# Tuning a nanobody against ClgR

The starting design is a nanobody modelled against the helices and adjoining loop of ClgR, a transcriptional regulator from Microbacteriaceae.

Target sequence: MTGGGAPGRPALMWREALGAELRWRRAVRGETLASVAARAGVSGQYLSEIERGRKEASSEVLAALGRAHGMSLSAVLRAVATRLDAAELTPGRRSRQPGAGAPSPASHPRSG

Starting nanobody: QVQLVETGGGLVQAGGSLRLSCAASGRTFRFLNMAWFRQAPGTEREFVALIGASGYEYYADSVKGRFVISRDNDKNMAYLQMNSLKSEDTAIYYCGARDMLNEGDVYDPENYDYWGQGTQVTVSS

Folding the sequences together gives this model.
């Protein structure tokens, strides 16, 4: 399986990396879009668009989303940068898919 | 490729503490989500804790509040501090690693690309 992406397109847009990080953190903790959105002061629909990489958040919204996840703004930015760097090592790999591959909430009894 | 080596296992009395270490080779450690699993005799390997490349921590309910996972990217190390140990914590503990971009179920050992050979923890009453 090659890691090649479409010509002229970056392997991962920063809004996609942000969305994936926020989606992953919410999913791992078993939280709902509504719960996180309420803590951040945004609508669930708006948060959904951000998590899917479809919207870019303002600095104020980024800070609010960070606080909703227990992160400073600088921690959010470092996490996004780390994802972008990781994507450079595996070109063409896309981490953003709504719900795809995320841990299931309350899905604990399984072992491999 | 990444090689993982666990150390720090041993025999400890119930209520005691141990600290496990996982040394990783290679240049990609900072992009790995690191996890500990354990396997008791006659059971399947089960998730214990994960620390993400971005620093978030997640714990199985059975160890939450007693175990602390951490990492040191400068030393390519992950750690599991185990406090208030109980006899049911007796197991072989495995360090596992997966790419931070992997969105697979963290509880499924098949979603981990690299494994150590394990270190035995035995908690006596």
């Amino acid at each position: 399986m090659t890691g090649g992406g479409a010509p002229g397109r970056p392997a991962l847009m920063w809004r996609e990396a942000l969305g994936a990080e926020l989606r992953w953190r919410r999913a791992v903790r078993g939280e709902t879009l509504a719960s996180v959105a309420a803590r951040a002061g945004v609508s669930g629909q708006y948060l959904s668009e951000i998590e899917r990489g479809r919207k870019e958040a303002s600095s104020e919204v980024l800070a609010a989303l960070g606080r909703a996840h227990g992160m400073s703004l600088s921690a959010v930015l470092r996490a996004v940068a780390t994802r972008l760097d990781a994507a450079e090592l595996t070109p063409g790999r896309r981490s953003r898919q709504p719900g795809a591959g995320a841990p299931s909430p309350a899905s604990h009894p399984r072992s491999g | 490729q990444v090689q993982l080596v666990e150390t720090g296992g041993g025999l400890v009395q119930a209520g005691g503490s141990l600290r496990l270490s996982c040394a990783a080779s290679g240049r990609t450690f900072r992009f790995l989500n690191m996890a500990w699993f354990r396997q008791a005799p006659g059971t399947e390997r089960e998730f214990v804790a994960l620390i993400g490349a971005s620093g978030y921590e997640y714990y199985a309910d059975s160890v939450k509040g007693r175990f602390v996972i951490s990492r040191d990217n400068d030393k390519n190390m992950a750690y599991l501090q185990m406090n208030s140990l109980k006899s049911e914590d007796t197991a072989i503990y495995y360090c596992g690693a997966r790419d931070m971009l992997n969105e697979g179920d963290v509880y499924d050992p098949e979603n981990y690309d690299y494994w150590g050979q394990g270190t035995q923890v035995t908690v006596s009453s």

Numbering runs sequentially along each chain, without an antibody scheme. In the binder's CDR1 loop, Arg30 forms a salt bridge with target Asp85, and Phe31 lies against the same helix. In CDR2, Ser54 hydrogen-bonds to target Glu21 and Arg25, while Tyr56 and Tyr58 cover the patch around target Val28. In CDR3, Met100 and Leu101 rest on target Arg83 and Ala86, while Asp99 and Glu103 pair with target Arg93 and Arg23, respectively.

All structures and binding effects described here are computed predictions, not measurements. Each trial is compared with the reference, meaning the best design so far.

## Trial 1

Are threonine in place of Ser54 and leucine in place of Glu103, together, positive, negative or null for affinity?

Result: Strongly negative, the prediction says. In the reference, Ser54 hydrogen-bonds to the target, and Glu103 makes a salt bridge with target Arg23 that leucine cannot form. The variant has no reliable placement, so its contacts cannot show which substitution is responsible. Neither is kept.

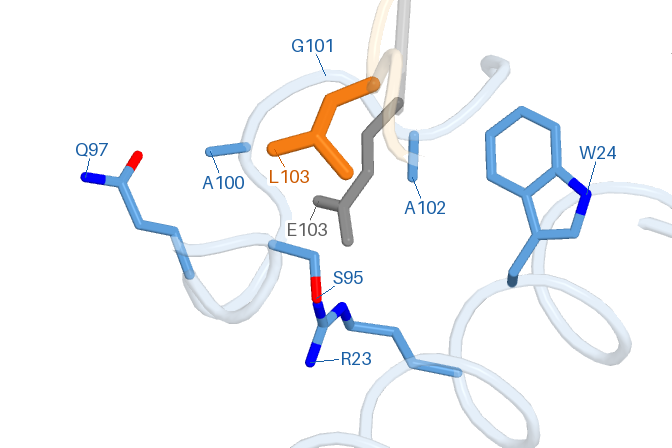
Leucine in place of Glu103, overlaid on the earlier pose near target Arg23 and Trp24, with the old side chain gray, the new one orange and target residues blue. Only one of the repeated predictions is pictured each time, with dashes for its possible hydrogen bonds; some don't hold up in repeat predictions, and the text doesn't count them.

## Trial 2

Is phenylalanine in place of Asp108 likely to reinforce the interaction?

Result: No, it is predicted to stay about as it is. Neither side chain touches the target steadily. Elsewhere, binder Tyr56 loses its packing against target Trp24, and binder Asp99 its salt bridge with target Arg93, at no evident cost. The reference stands.

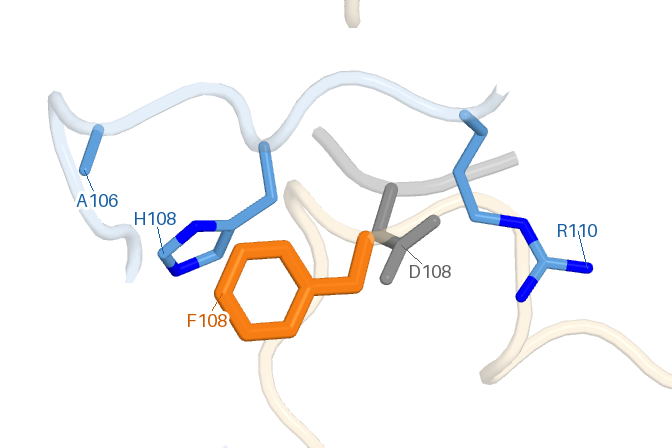
Phenylalanine in place of Asp108, with target Ala106, His108 and Arg110.

## Trial 3

If threonine in place of Ser54 and aspartate in place of Asn102 were the only differences from the reference, would binding remain the same?

Result: No, it is predicted to increase. Thr54 preserves the hydrogen bonds to target Glu21 and Arg25 and, one methyl group larger, adds packing against target Glu21 and Thr82. Where Asn102 only grazes target Trp24, the negative Asp102 forms salt bridges with target Arg93 and Arg96, although binder Leu101 loses contact with that Arg93. Either substitution could supply the gain. Both enter the new reference.

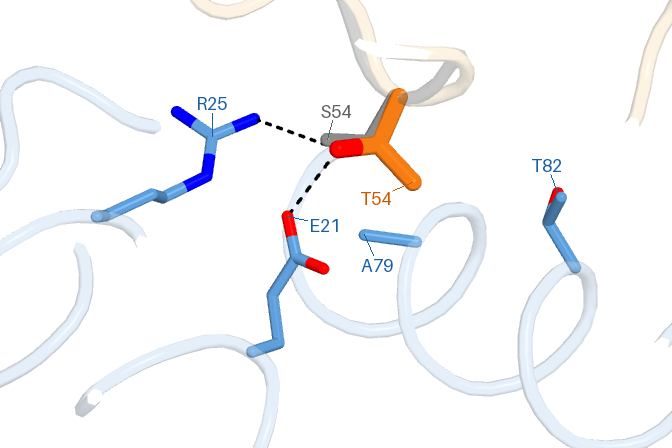
Threonine in place of Ser54, with target Glu21, Arg25, Ala79 and Thr82.

## Trial 4

How would you rate proline in place of Gly104 for affinity: positive, negative or null?

Result: Most likely null, as modelled. In the reference, Gly104 just brushes target Trp24 and Pro103. The proline ring settles against target Arg23, Trp24 and Ala27, and the binder shifts, but the added contact brings no clear benefit. Proline is not kept.

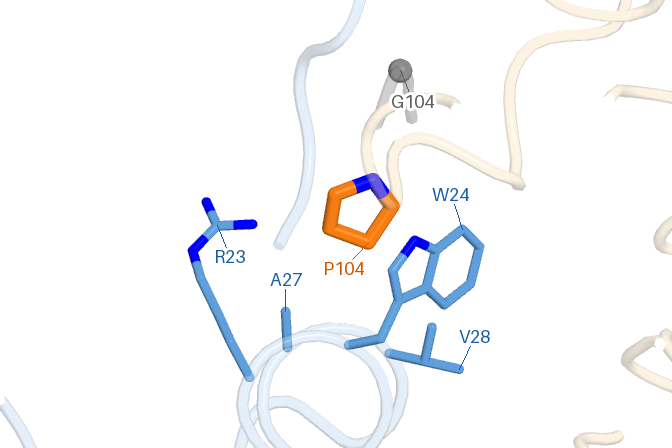
Proline in place of Gly104, with the old binder overlaid on the new pose beside target Arg23, Trp24, Ala27 and Val28.

## Trial 5

Is alanine in place of Gly104 likely to reinforce the interaction?

Result: Yes, reinforcement is predicted. Alanine trades glycine's glancing contacts for packing against target Arg96. Binder Tyr56 also regains a hydrogen bond to target Trp24, and binder Leu101 returns to target Arg93. A methyl group may add contact without the repositioning seen with proline. Ala104 joins the reference.

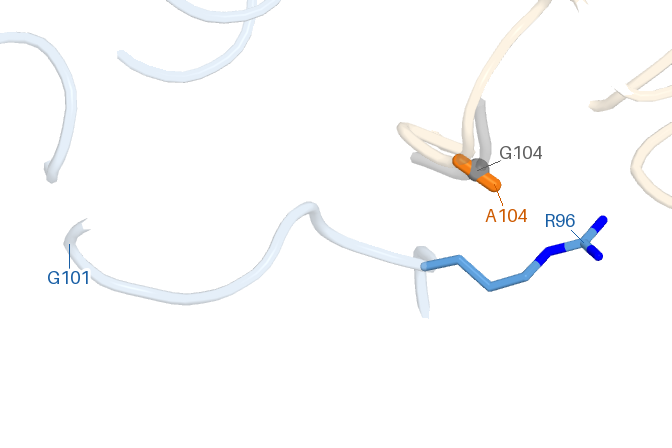
Alanine in place of Gly104, with target Arg96 and Gly101.

## Trial 6

With aspartate in place of Tyr58 and proline in place of Met100, would binding remain the same?

Result: No, it is expected to decrease sharply. Tyr58 covers target Val28 and Arg29, and Met100 lies along target Thr82, Arg83 and Ala86. The variant cannot be placed with confidence. Shorter side chains may sacrifice both patches, and proline may distort CDR3, but the effects cannot be separated. Both substitutions are dropped.

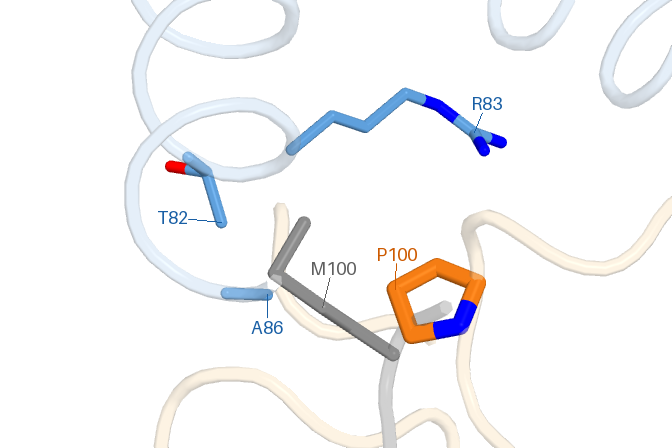
Proline in place of Met100, with target Thr82, Arg83 and Ala86.

## Trial 7

Are leucine in place of Glu103 and proline in place of Asp105, together, positive, negative or null for affinity?

Result: Negative, by prediction. Leu103 touches target Trp24 and Gln97 but gives up the salt bridge with target Arg23. Pro105 loses aspartate's faint contact with target Ala106. The binder shifts, gaining packing around target Trp24 and a hydrogen bond to target Arg29, while Thr54, Tyr56 and Leu101 lose some of their earlier contacts. The missing salt bridge may contribute. The reference stands.

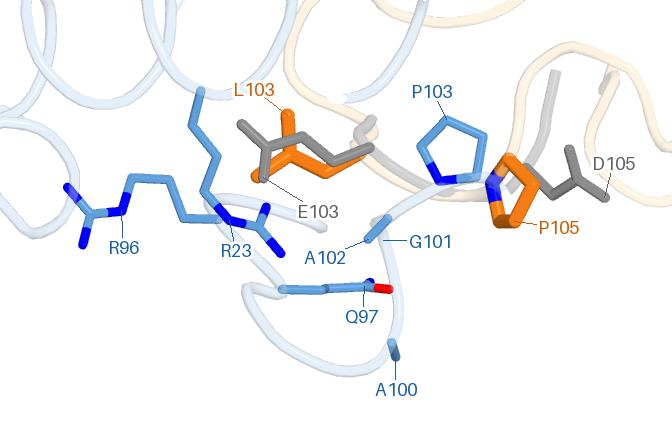
Leucine in place of Glu103 and proline in place of Asp105, with target Arg23, Arg96 and Gln97.

## Trial 8

Are glutamate in place of Asp99 and tryptophan in place of Met100 likely to reinforce the interaction?

Result: No, they are predicted to undermine it severely. Asp99 pairs with target Arg93, and flexible Met100 fits against the helix at target Arg83. No dependable pose emerges for the variant. The longer acid could misalign the salt bridge, or the bulky indole could crowd the helix. Neither is kept.

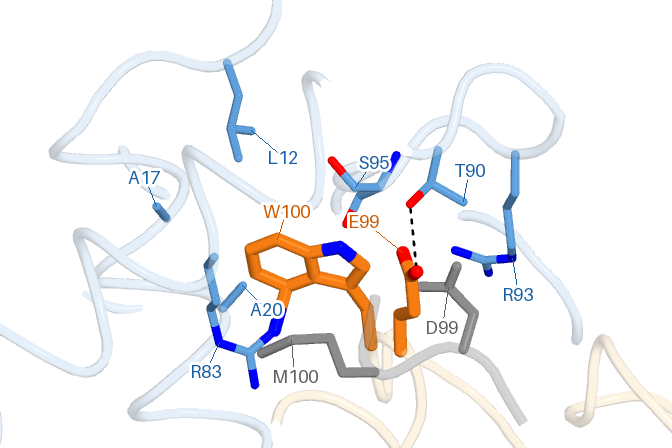
Tryptophan in place of Met100 and glutamate in place of Asp99, with target Arg83, Thr90 and Arg93.

## Trial 9

If leucine in place of Tyr58 and methionine in place of Asp105 were the only differences, would binding remain the same?

Result: No, a large decrease is predicted. The pair removes a ring lying on target Val28 and Arg29 and an acid that hardly reaches the target. The variant's placement is uncertain, and either loss could matter. The reference is unchanged.

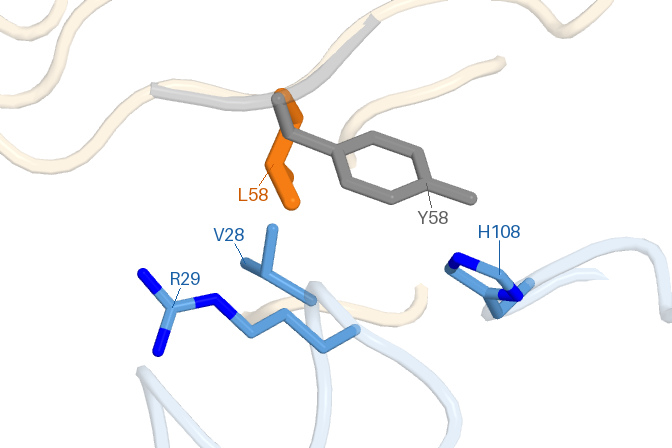
Leucine in place of Tyr58, overlaid on the earlier pose near target Val28, Arg29 and His108.

## Trial 10

Is glutamate in place of Asp105 positive, negative or null for affinity?

Result: Strongly negative, as computed. Asp105 only skims target Ala106, and glutamate keeps the charge while adding one methylene group, yet the variant finds no convincing pose. The contacts do not explain this sensitivity. Asp105 stays.

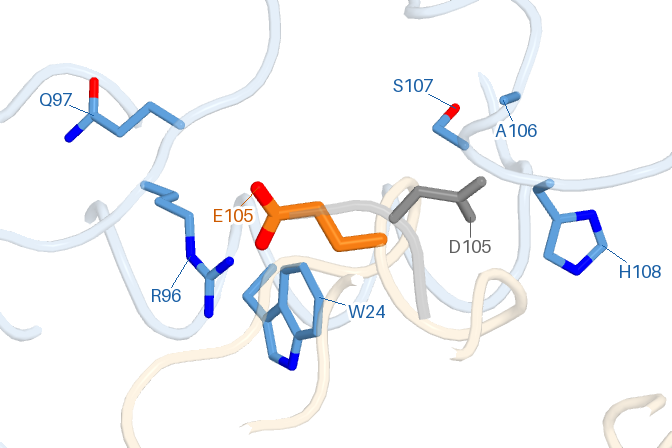
Glutamate in place of Asp105, overlaid on the earlier pose near target Trp24, Arg96 and Ala106.

## Trial 11

Is phenylalanine in place of Tyr56 likely to reinforce the interaction?

Result: Yes, it is expected to be reinforced. Removing the hydroxyl ends the hydrogen bond to target Trp24, but the ring still lies against target Trp24, Arg25 and Val28 and now reaches Arg29. Binder Val106 gains packing against target Val28, and binder Tyr107 hydrogen-bonds to that valine's backbone. These gains appear to outweigh contacts shed by binder Thr54, Leu101 and Glu103, suggesting that the ring matters more than its hydroxyl. Phe56 joins the reference.

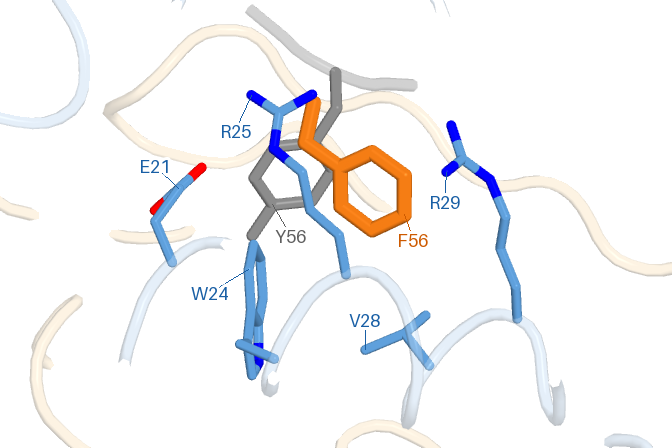
Phenylalanine in place of Tyr56, with target Trp24, Arg25, Val28 and Arg29.

## Trial 12

If leucine in place of Thr54 were the only difference, would binding remain the same?

Result: No, it is predicted to decrease. Leucine rests against target Ala79 and Thr82 but has no hydroxyl, and the hydrogen bonds to target Glu21 and Arg25 disappear. That loss probably outweighs a new salt bridge between binder Asp113 and target Arg93. Thr54 stays.

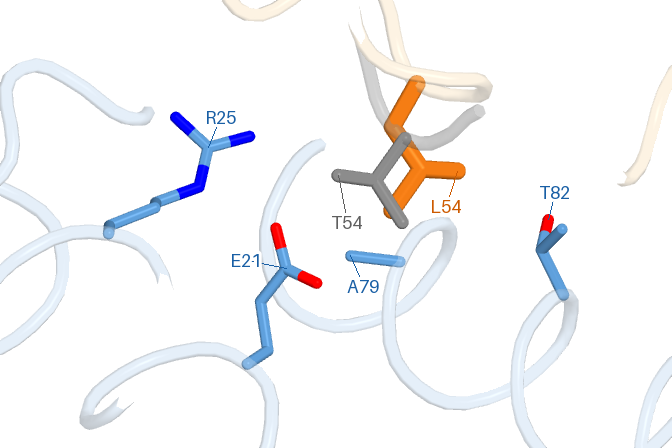
Leucine in place of Thr54, with target Glu21, Arg25, Ala79 and Thr82.

## Trial 13

How would you rate glycine in place of Phe56 plus leucine in place of Glu103: positive, negative or null?

Result: Strongly negative for predicted affinity. The broad packing of Phe56 dwindles to a light touch on target Arg25. Leu103 exchanges the salt bridge with target Arg23 for contact with target Gln97. Both losses plausibly contribute, despite backbone hydrogen bonds gained by binder Thr54 and Ala104. The reference stands.

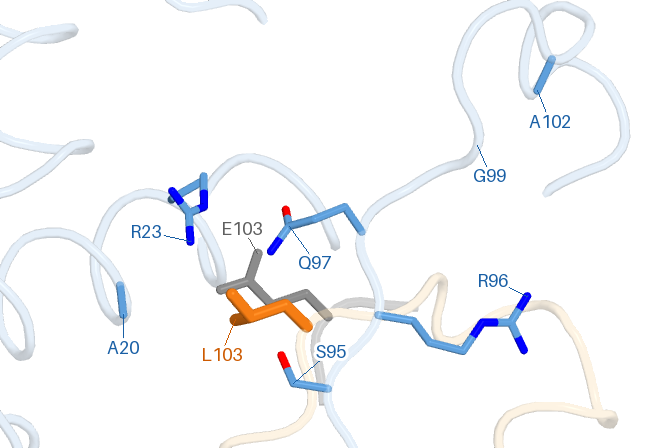
Leucine in place of Glu103, with target Arg23, Arg96 and Gln97.

## Trial 14

Is glutamine in place of Phe56 likely to reinforce the interaction?

Result: No, it is expected to be greatly undermined. The variant has no trustworthy pose. A flexible, polar amide is presumably a poor replacement for a flat ring against target Trp24 and Val28, consistent with the better showing of both tyrosine and phenylalanine. Phe56 stays.

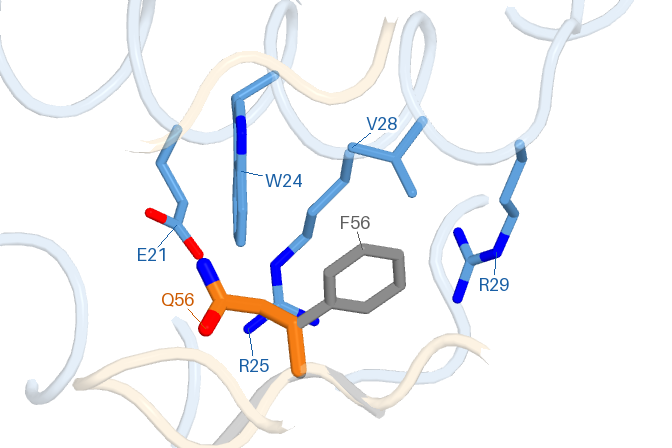
Glutamine in place of Phe56, overlaid on the earlier pose near target Trp24, Arg25, Val28 and Arg29.

## Trial 15

With lysine in place of Asp108 as the only difference, would binding remain the same?

Result: Yes, predicted binding is about the same. The binder shifts, but neither residue holds a lasting contact with the target. This may be why the position tolerates a reversed charge as it does phenylalanine. Lysine is not kept.

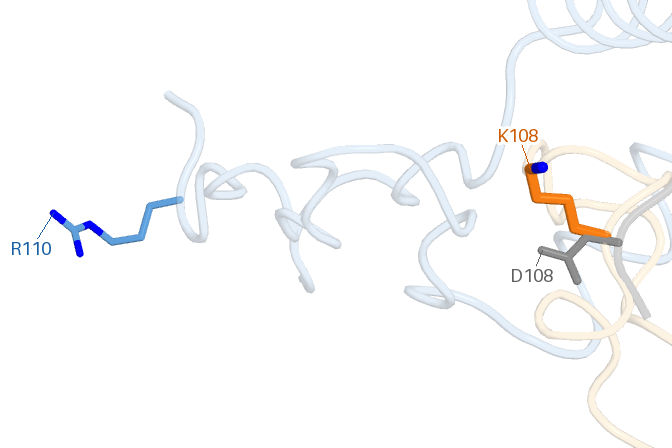
Lysine in place of Asp108, with target Arg110.

## Trial 16

Is glutamine in place of Thr28 positive, negative or null for affinity?

Result: Most likely null, as computed. Thr28 makes no stable contact, and the longer glutamine only just reaches target Leu89. The binder moves, and its Asp99 loses packing against target Arg93, with little net effect. The reference stands.

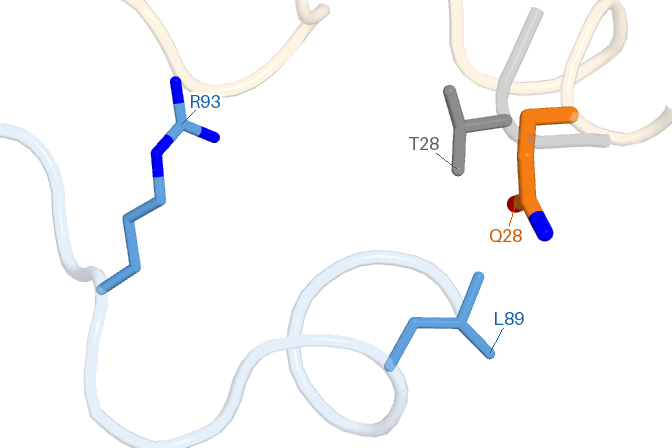
Glutamine in place of Thr28, with target Leu89 and Arg93.

## Trial 17

Are arginine in place of Ala53 and asparagine in place of Ala104 likely to reinforce the interaction?

Result: No, they are predicted to weaken it greatly. In this reference, Ala53 has no consistent contact, and Ala104 only grazes target Arg96, Gly101 and Pro103. The variant cannot be positioned reliably. Crowding by either larger side chain is possible, as is repulsion between Arg53 and this arginine-rich target. Neither is kept.

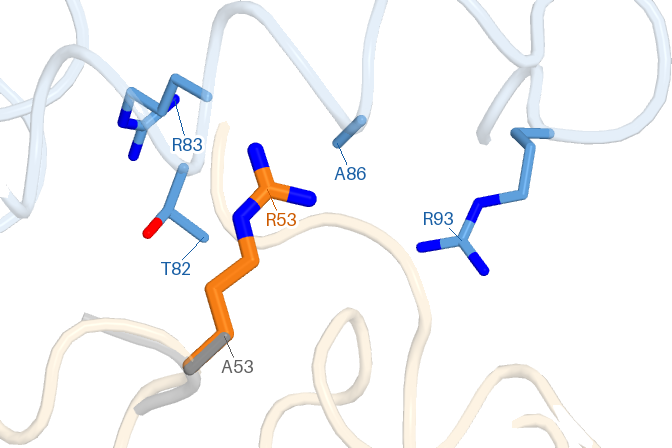
Arginine in place of Ala53, overlaid on the earlier pose near target Thr82, Arg83, Ala86 and Arg93.

## The resulting design

The best design comes from trial 11 and carries Thr54, Phe56, Asp102 and Ala104. It is predicted to bind far better than the start, and its interface is modelled with confidence.

Final nanobody: QVQLVETGGGLVQAGGSLRLSCAASGRTFRFLNMAWFRQAPGTEREFVALIGATGFEYYADSVKGRFVISRDNDKNMAYLQMNSLKSEDTAIYYCGARDMLDEADVYDPENYDYWGQGTQVTVSS

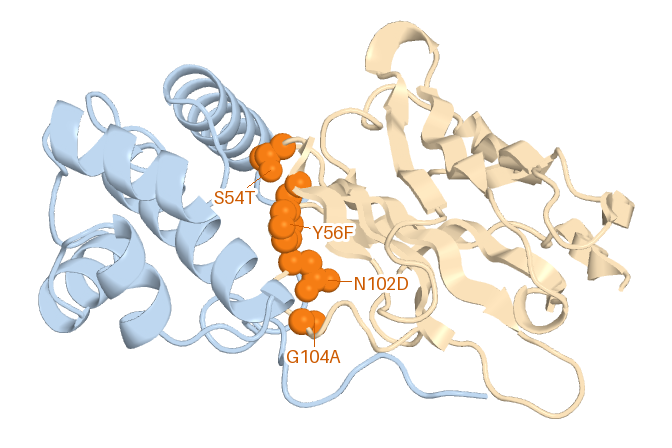
The whole final complex, with the target pale blue, the binder pale orange and side chains that differ from the start as orange spheres.

## What this target wants

The predictions favor an aromatic ring at binder position 56, preferably phenylalanine, against target Trp24, Arg25, Val28 and Arg29. Binder Tyr58 and Val106 help cover this patch. Nearby, binder position 54 suits a small hydroxyl-bearing side chain that can hydrogen-bond to target Glu21 and Arg25. Nonpolar binder residues Phe31, Met100 and Leu101 cover the helix around target Ala86, with binder Arg30 pairing with target Asp85.

In CDR3, the favored design meets arginines with acids: binder Asp99, Asp102 and Glu103 pair with target Arg93, Arg96 and Arg23, respectively, although none of these positions is changed alone. Alanine fares best of the residues tried at binder position 104, while the substitutions at 28 and 108 make little difference.

The predictions argue against leucine at binder position 54, glutamine at 56 and even the conservative glutamate at 105. Every variant that replaces binder Tyr58, Asp99, Met100 or Glu103 also fares worse, as does the one with larger side chains at 53 and 104. Those substitutions always come in pairs, so they call for caution without fixing the blame on any single residue.